# Designing a minibinder against a gammaproteobacterial aminopeptidase

The target is an aminopeptidase from Gammaproteobacteria.

Target sequence: MTLLASLRGWLKAQQLDAVLLSSRQNKQPHLGISTGSGYVVISRESAHILVDSRYYADVEARTQGYQLHLLDATNTLTTIVNQIIADEQLQTLGFEGQQVSWGNRAPLAV

Starting binder: MRRTVNFEFDASKDTGGPEIEAPDNMVVASLSLVPNTDLPPDVRAFAVIKFDGDKQKVSVKQMPSKEKKGKKNKFTLEVEFVPRPN

A model of the two together, with the target as the first chain:
């Protein structure tokens, strides 16, 4: 709660609707574990965790207040993120200063 | 199509980097924002995609340093665009 409130205050200050967190450092407080895979998407209204089957049960057991999404061959990063963008009518999305790629066939196309 | 831009911010500012518009009917497929290796560990930069109808724009925001007025932080932004899928 305090973590999400602080992050949402930062979103407002930066005029951002949401951020995608991909680094171990920024993901760990949300996931409860340190992993190089998976993502966290925080908007002003919602909070999302995207992890594959290796981590899903661990994260589910450790977290409350997040919508969990299972990443797999069909339910990909861009599929989930595009749905969040559409559902909440997000106008901006911030990314950490690291390389993020989602491939030629499923870009952010909202 | 790929665009690469080298730029710098005043370390005391939260914006001032480039804005790159996706060409018509194209969307972002990848982003890379690589900071100058001399950045303090607490300085963070973000690539931001703005969705303005069907148009996408990429910009950069930085968490400014209160103690480093006048210092420039250097970055390379790489953006790959692909045609919008049907």

All structures here, and all verdicts on whether binding rises, falls or holds, are computed rather than measured.

## The binder's central strands

Where does the Phe46Arg/Phe51Trp variant stand relative to its parent, the best design so far? It is predicted to fall far behind. In the parent, here the starting binder, Phe46 lies against target Trp10, Phe95 and Glu96. Binder Phe51 meets target Ile85, Leu93 and Leu108, and forms a backbone hydrogen bond with Gln91. The variant cannot be placed reliably on the target, so its contacts are unknown. A charge in one largely hydrophobic site and a bulkier ring in the other could each be responsible.

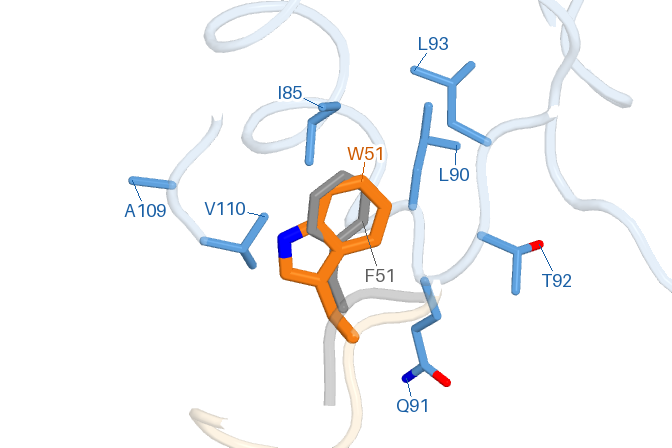
Phe51Trp is shown near target Ile85, Gln91 and Leu93, with the old side chain in gray, the new one in orange and target residues in blue. The close-ups each come from a single predicted structure, whose polar contacts are dashed; the discussion ignores those that don't recur across predictions.

Is Arg44Asn likely to strengthen binding? No, the prediction is neutral. Position 44 lies on the binder's fourth strand, and neither arginine nor asparagine keeps a lasting contact with the target, which suggests that little is at stake in this exchange.

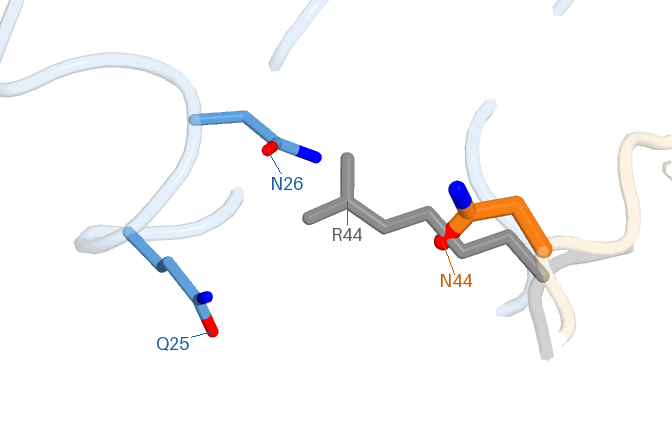
Arg44Asn is shown with target Gln25 and Asn26.

How does Lys61Leu affect the bound state? Its modelled stability is about the same. Lys61, on the binder's fifth strand, hydrogen-bonds to the backbone of target Gln14 and rests against Leu16. Leucine gives up those contacts and lies against target Trp10 and Gln14, while binder Phe51 loses touch with target Leu93. The new packing may roughly offset the losses.

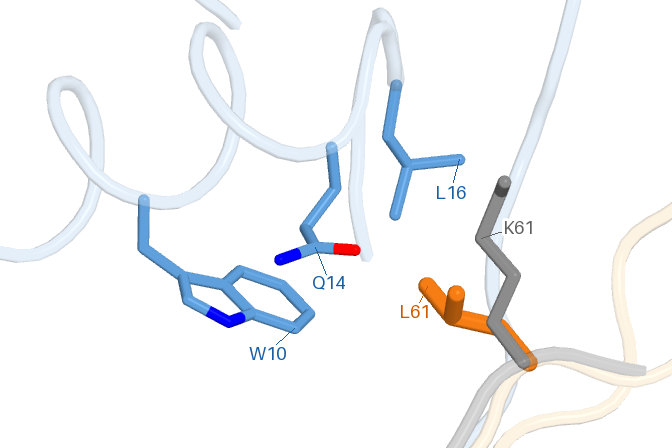
Lys61Leu is shown with target Trp10, Gln14 and Leu16.

Would you agree that the Leu31Asn variant binds better than the parent? The prediction disagrees and has it binding worse. Leu31, on the binder's third strand, sits against the rings of target Phe95 and Trp102 and shares a backbone hydrogen bond with Val100. Asparagine only grazes Phe95 and Val100, and nearby binder Val28 and Ala29 lose their hydrogen bonds to target Trp102. A polar amide probably suits this aromatic patch poorly, loosening the surrounding stretch of strand.

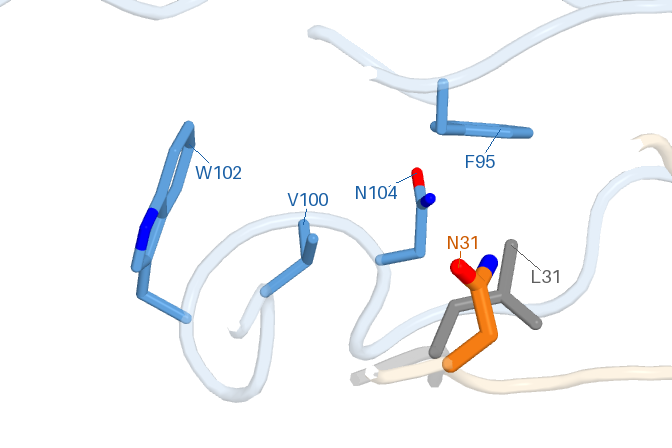
Leu31Asn is shown with target Phe95, Val100 and Trp102.

Is Arg44Asp/Phe46Met worth making? Not for binding, where no change is expected. Binder position 44 still has no persistent partner. Met46 keeps phenylalanine's contacts with target Trp10 and Phe95, loses Glu96, and reaches Val19 and Gly94. A long, flexible hydrophobic chain seems able to stand in for the ring here, although it is tested only alongside Asp44.

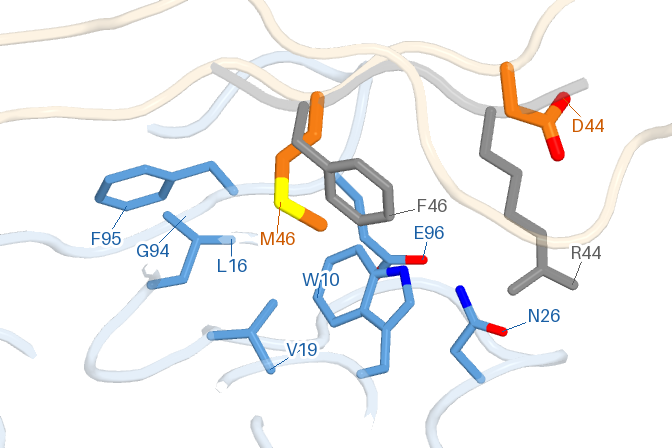
Arg44Asp/Phe46Met is shown with target Trp10, Val19, Asn26 and Phe95.

## Around the target's Trp10 helix and the binder's tail

How does the Asp14Ser/Val48Ile variant compare with the parent in binding the target? It is predicted to be far ahead, and it becomes the new parent. Asp14, in a binder loop, has no regular contact with the target, whereas Ser14 hydrogen-bonds to target Trp10 and Gln14 and nestles against the latter. On the binder's fourth strand, Ile48 meets the same target residues as valine, Leu16 and Thr92, with a slightly larger side chain. Binder Phe46 also picks up target Leu21 and Gly94, and binder Lys61 picks up Trp10.

A small, neutral hydroxyl may approach the helix more easily than a carboxylate, and isoleucine may fill its site more fully. The substitutions arrive together, so neither can claim the gain alone.

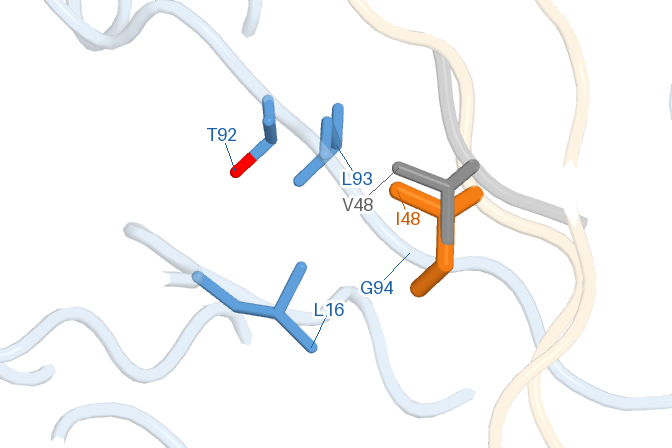
Val48Ile is shown with target Leu16, Thr92, Leu93 and Gly94.

Should we expect Lys61Arg to tighten binding? No, it is predicted to make little difference. In the new parent, binder Lys61 lies along target Trp10, Gln14 and Leu16 and hydrogen-bonds to Gln14. Arginine keeps only the packing with Trp10 and Leu16. As with leucine, the hydrogen bonding goes at no evident cost, so nonpolar contact may be what this position mainly supplies.

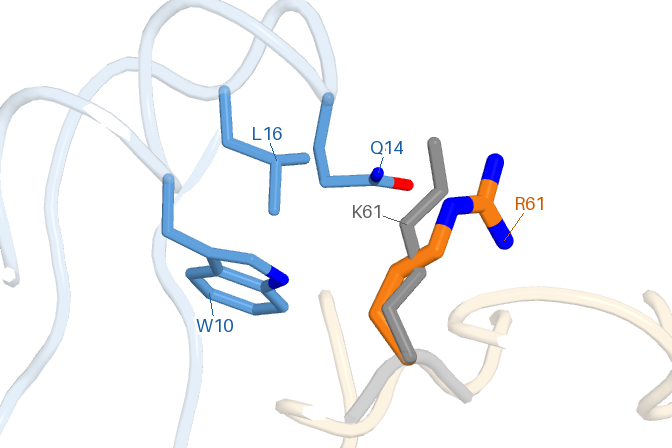
Lys61Arg is shown with target Trp10, Gln14 and Leu16.

What is the impact of Arg84Lys/Pro85Ala on the bound state? The complex is predicted to be destabilised. In the parent's tail, Arg84 only brushes target Val110, and Pro85 brushes target Asn104. Lys84 has no lasting contact, while Ala85 lies against target Arg105. These light contacts explain little. Losing proline's rigidity or arginine's guanidinium group could matter, but this variant cannot separate them.

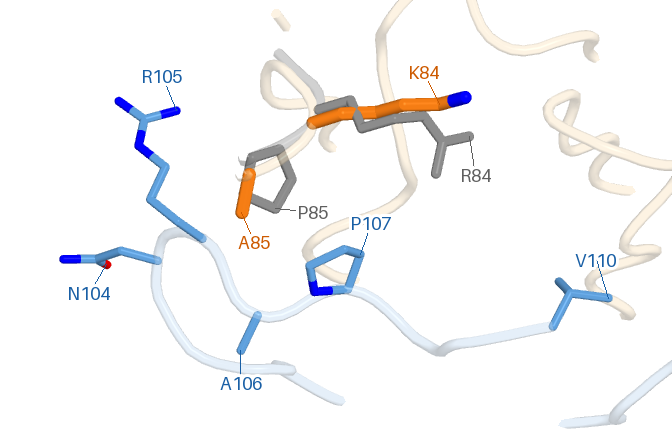
Arg84Lys/Pro85Ala is shown with target Asn104, Arg105, Pro107 and Val110.

Is it fair to call the Arg44Ile variant a better binder? No, it is computed to be about equal to the parent. Binder Arg44 now skims target Leu3, Leu7, Leu21 and Asn26, and isoleucine settles against Asn26 alone. Polar, acidic and hydrophobic replacements have all appeared in neutral variants, so this position seems to be peripheral.

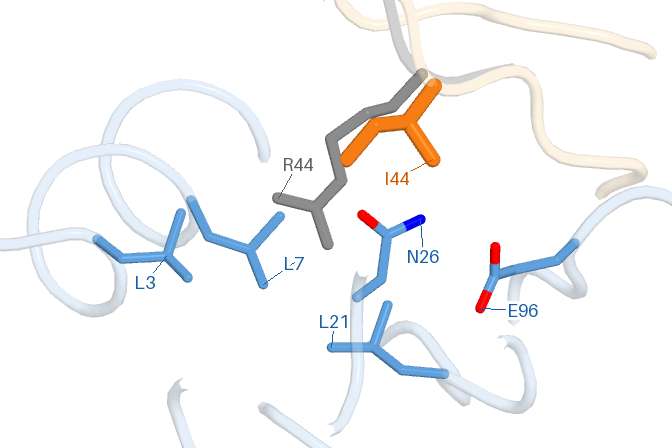
Arg44Ile is shown with target Leu3, Leu7, Leu21 and Asn26.

## The fourth strand and the surrounding rim

Would Phe51Met/Gln62Met be worthwhile? Probably not, since predicted binding drops sharply. Binder Phe51 lies among target Ile85, Gln91, Leu108 and Ala109. Methionine keeps the backbone hydrogen bond to Gln91, but its side chain meets only Val110. On the binder's fifth strand, Met62 preserves glutamine's backbone hydrogen bond to target Trp10. Binder Ser14, meanwhile, loses its hold on target Trp10 and Gln14. The missing ring is a plausible cause, but Met62 may share the blame.

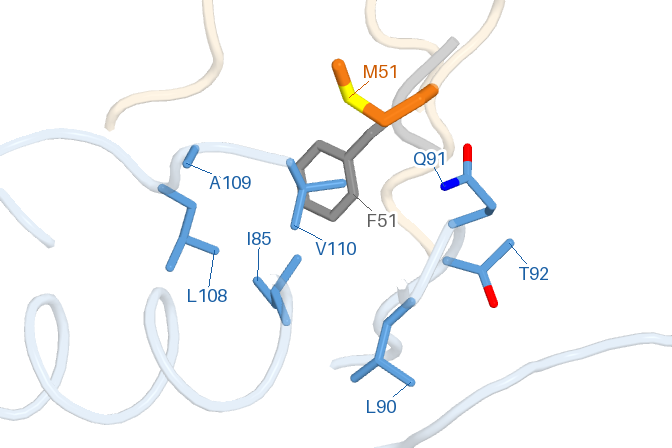
Phe51Met is shown with target Ile85, Gln91, Leu108, Ala109 and Val110.

Where does Leu33Arg/Lys61Asn place against the parent? It is predicted to trail. Leu33, on the binder's third strand, makes glancing contact with target Gly97 and Gln98, and arginine retains only a light touch on Gly97. Binder Asn61 stays against target Trp10 and Leu16 but loses lysine's interactions with Gln14. Arg61 loses those too without a predicted penalty, so they are unlikely to be the whole explanation. Asparagine's shorter, polar chain or the new charge at position 33 may be at fault.

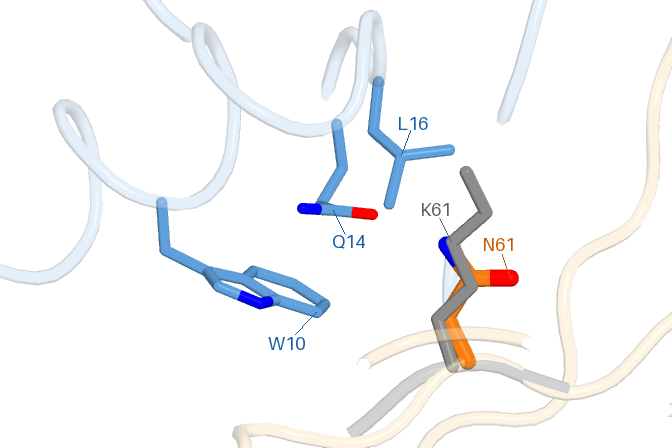
Lys61Asn is shown with target Trp10, Gln14 and Leu16.

Is Arg84Ala likely to improve binding? No, it is predicted to weaken it. Binder Arg84 has only a faint contact with target Val110, and alanine has no consistent contact at all. Both variants that remove this arginine fare worse, and this one changes nothing else. Arginine therefore seems useful here, though so slight a contact does not explain why.

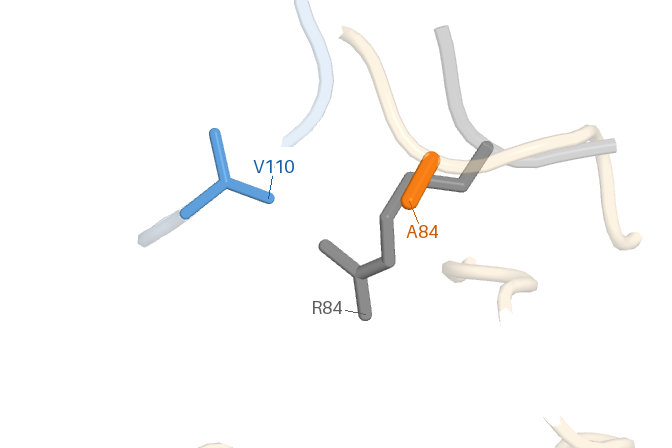
Arg84Ala is shown with target Val110.

What does Phe46Leu do to the bound state? It destabilises it greatly in the model. Binder Phe46 spans target Trp10, Val19, Leu21, Gly94, Phe95 and Glu96, while leucine reaches only Trp10 and Phe95. Binder Ser14 also loses its hydrogen bonds to target Trp10 and Gln14. Hydrophobicity alone is apparently not enough. Methionine, tolerated in a paired variant of the starting design, does reach Val19 and Gly94, which suggests that the site needs length or breadth that leucine lacks.

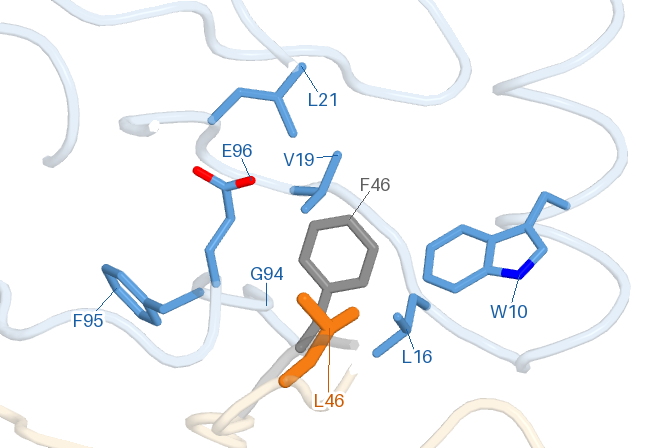
Phe46Leu is shown with target Trp10, Val19, Leu21 and Phe95.

Someone claims that Phe46Val/Lys50Pro outbinds the parent; do you agree? The prediction says otherwise, with much weaker binding. Binder Val46 touches target Trp10, Gly94 and Phe95 but misses Val19, Leu21 and Glu96. Binder Lys50 rests on target Thr92, whereas proline hardly meets Gln91 and Thr92. Binder Ser14 also loses target Gln14, and binder Leu31 loses target Phe95. Valine probably underfills its site, and proline, which has no backbone NH, may distort the strand. Their separate costs are unknown.

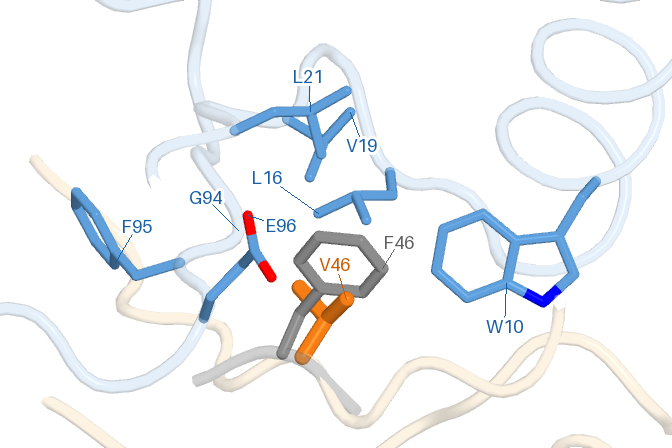
Phe46Val is shown with target Trp10, Val19, Leu21, Gly94 and Phe95.

## The binder's second strand and the patch at target Ile85

Is Glu21Asp worth a try? Probably, yes. A gain in binding is predicted, and this variant becomes the parent, keeping Ser14 and Ile48. Position 21 is on the binder's second strand, and neither acid makes sustained contact with the target. The substitution keeps the charge and shortens the side chain by a methylene. It may act through the binder's own conformation, but the contacts offer no explanation.

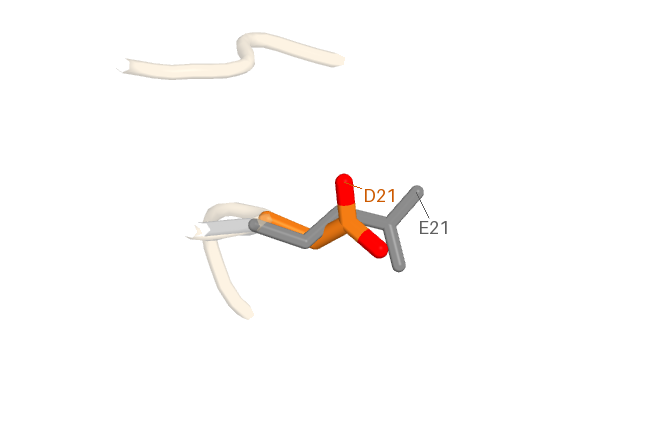
Glu21Asp is shown with no target residue close enough to be drawn.

Does the Phe51Arg variant stand ahead of the parent, behind it or level with it? It stands behind in predicted binding. Binder Phe51 contacts target Ile85, Thr92, Leu108 and Ala109. Arginine preserves the backbone bond to Gln91, lies against Gln91 and Val110, and hydrogen-bonds to the backbone of Ala109. Binder Ile49 gains target Val110, binder Gln56 shifts its hydrogen bond from target Leu108 to Val110, and binder Val27 loses target Pro107. The new contacts apparently do not repay the loss of a ring against Ile85 and Leu108.

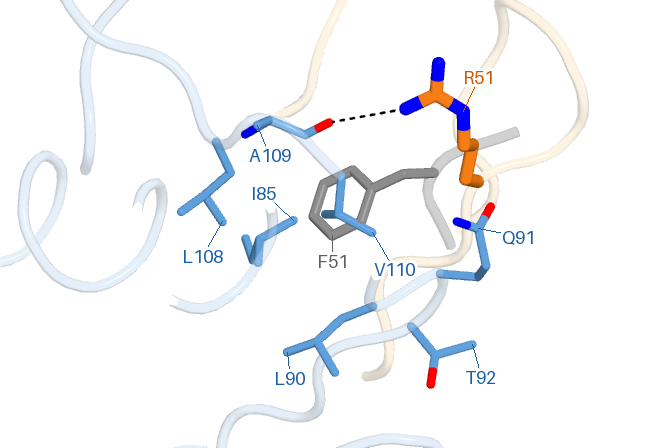
Phe51Arg is shown with target Ile85, Gln91, Leu108, Ala109 and Val110.

## What the target wants from a binder

The best design carries Asp14Ser/Glu21Asp/Val48Ile. Its interface is modelled with confidence, and it is predicted to bind far better than the starting design.

Best design: MRRTVNFEFDASKSTGGPEIDAPDNMVVASLSLVPNTDLPPDVRAFAIIKFDGDKQKVSVKQMPSKEKKGKKNKFTLEVEFVPRPN

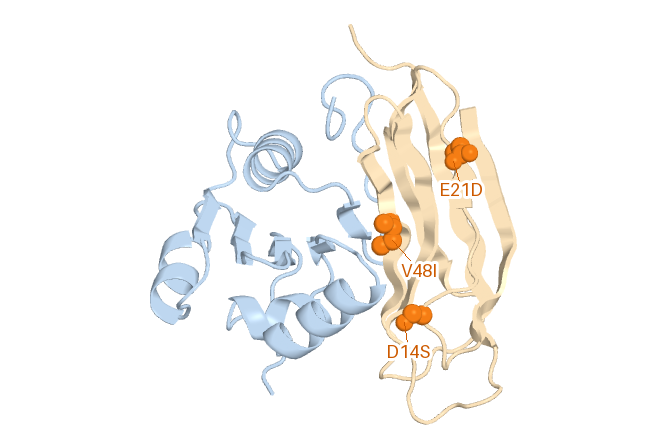
The whole final complex is shown with the target in pale blue, the binder in pale orange and the side chains that differ from the start as orange spheres.

The predictions favor a binder that pairs its strands with the target's backbone. Binder Ala47, Ile49 and Phe51 hydrogen-bond to target Phe95, Leu93 and Gln91, while binder Ala29 and Leu31 do so along the target loop from Val100 to Gly103.

Hydrophobic side chains appear to anchor this arrangement. The predictions favor phenylalanine at binder position 46, spanning target Trp10, Val19, Leu21 and Phe95, with methionine a possible alternative. They also favor phenylalanine at 51, against target Ile85 and Leu108, and leucine at 31, against target Phe95.

Around that core, they favor binder Ser14, which hydrogen-bonds to the Trp10 helix, together with Ile48 beside target Leu16 and Thr92. Binder Asp21 and Arg84 are also preferred, for reasons the contacts leave open. Position 44 is permissive, and position 61 accepts lysine, arginine or leucine against target Trp10.

The clearest things to avoid, by these predictions, are shortening Phe46 to leucine, putting a polar residue such as asparagine at 31 or arginine at 51, and trimming Arg84 to alanine. Arginine or valine at 46, proline at 50, and tryptophan or methionine at 51 also warrant caution, although each appears only in a paired variant.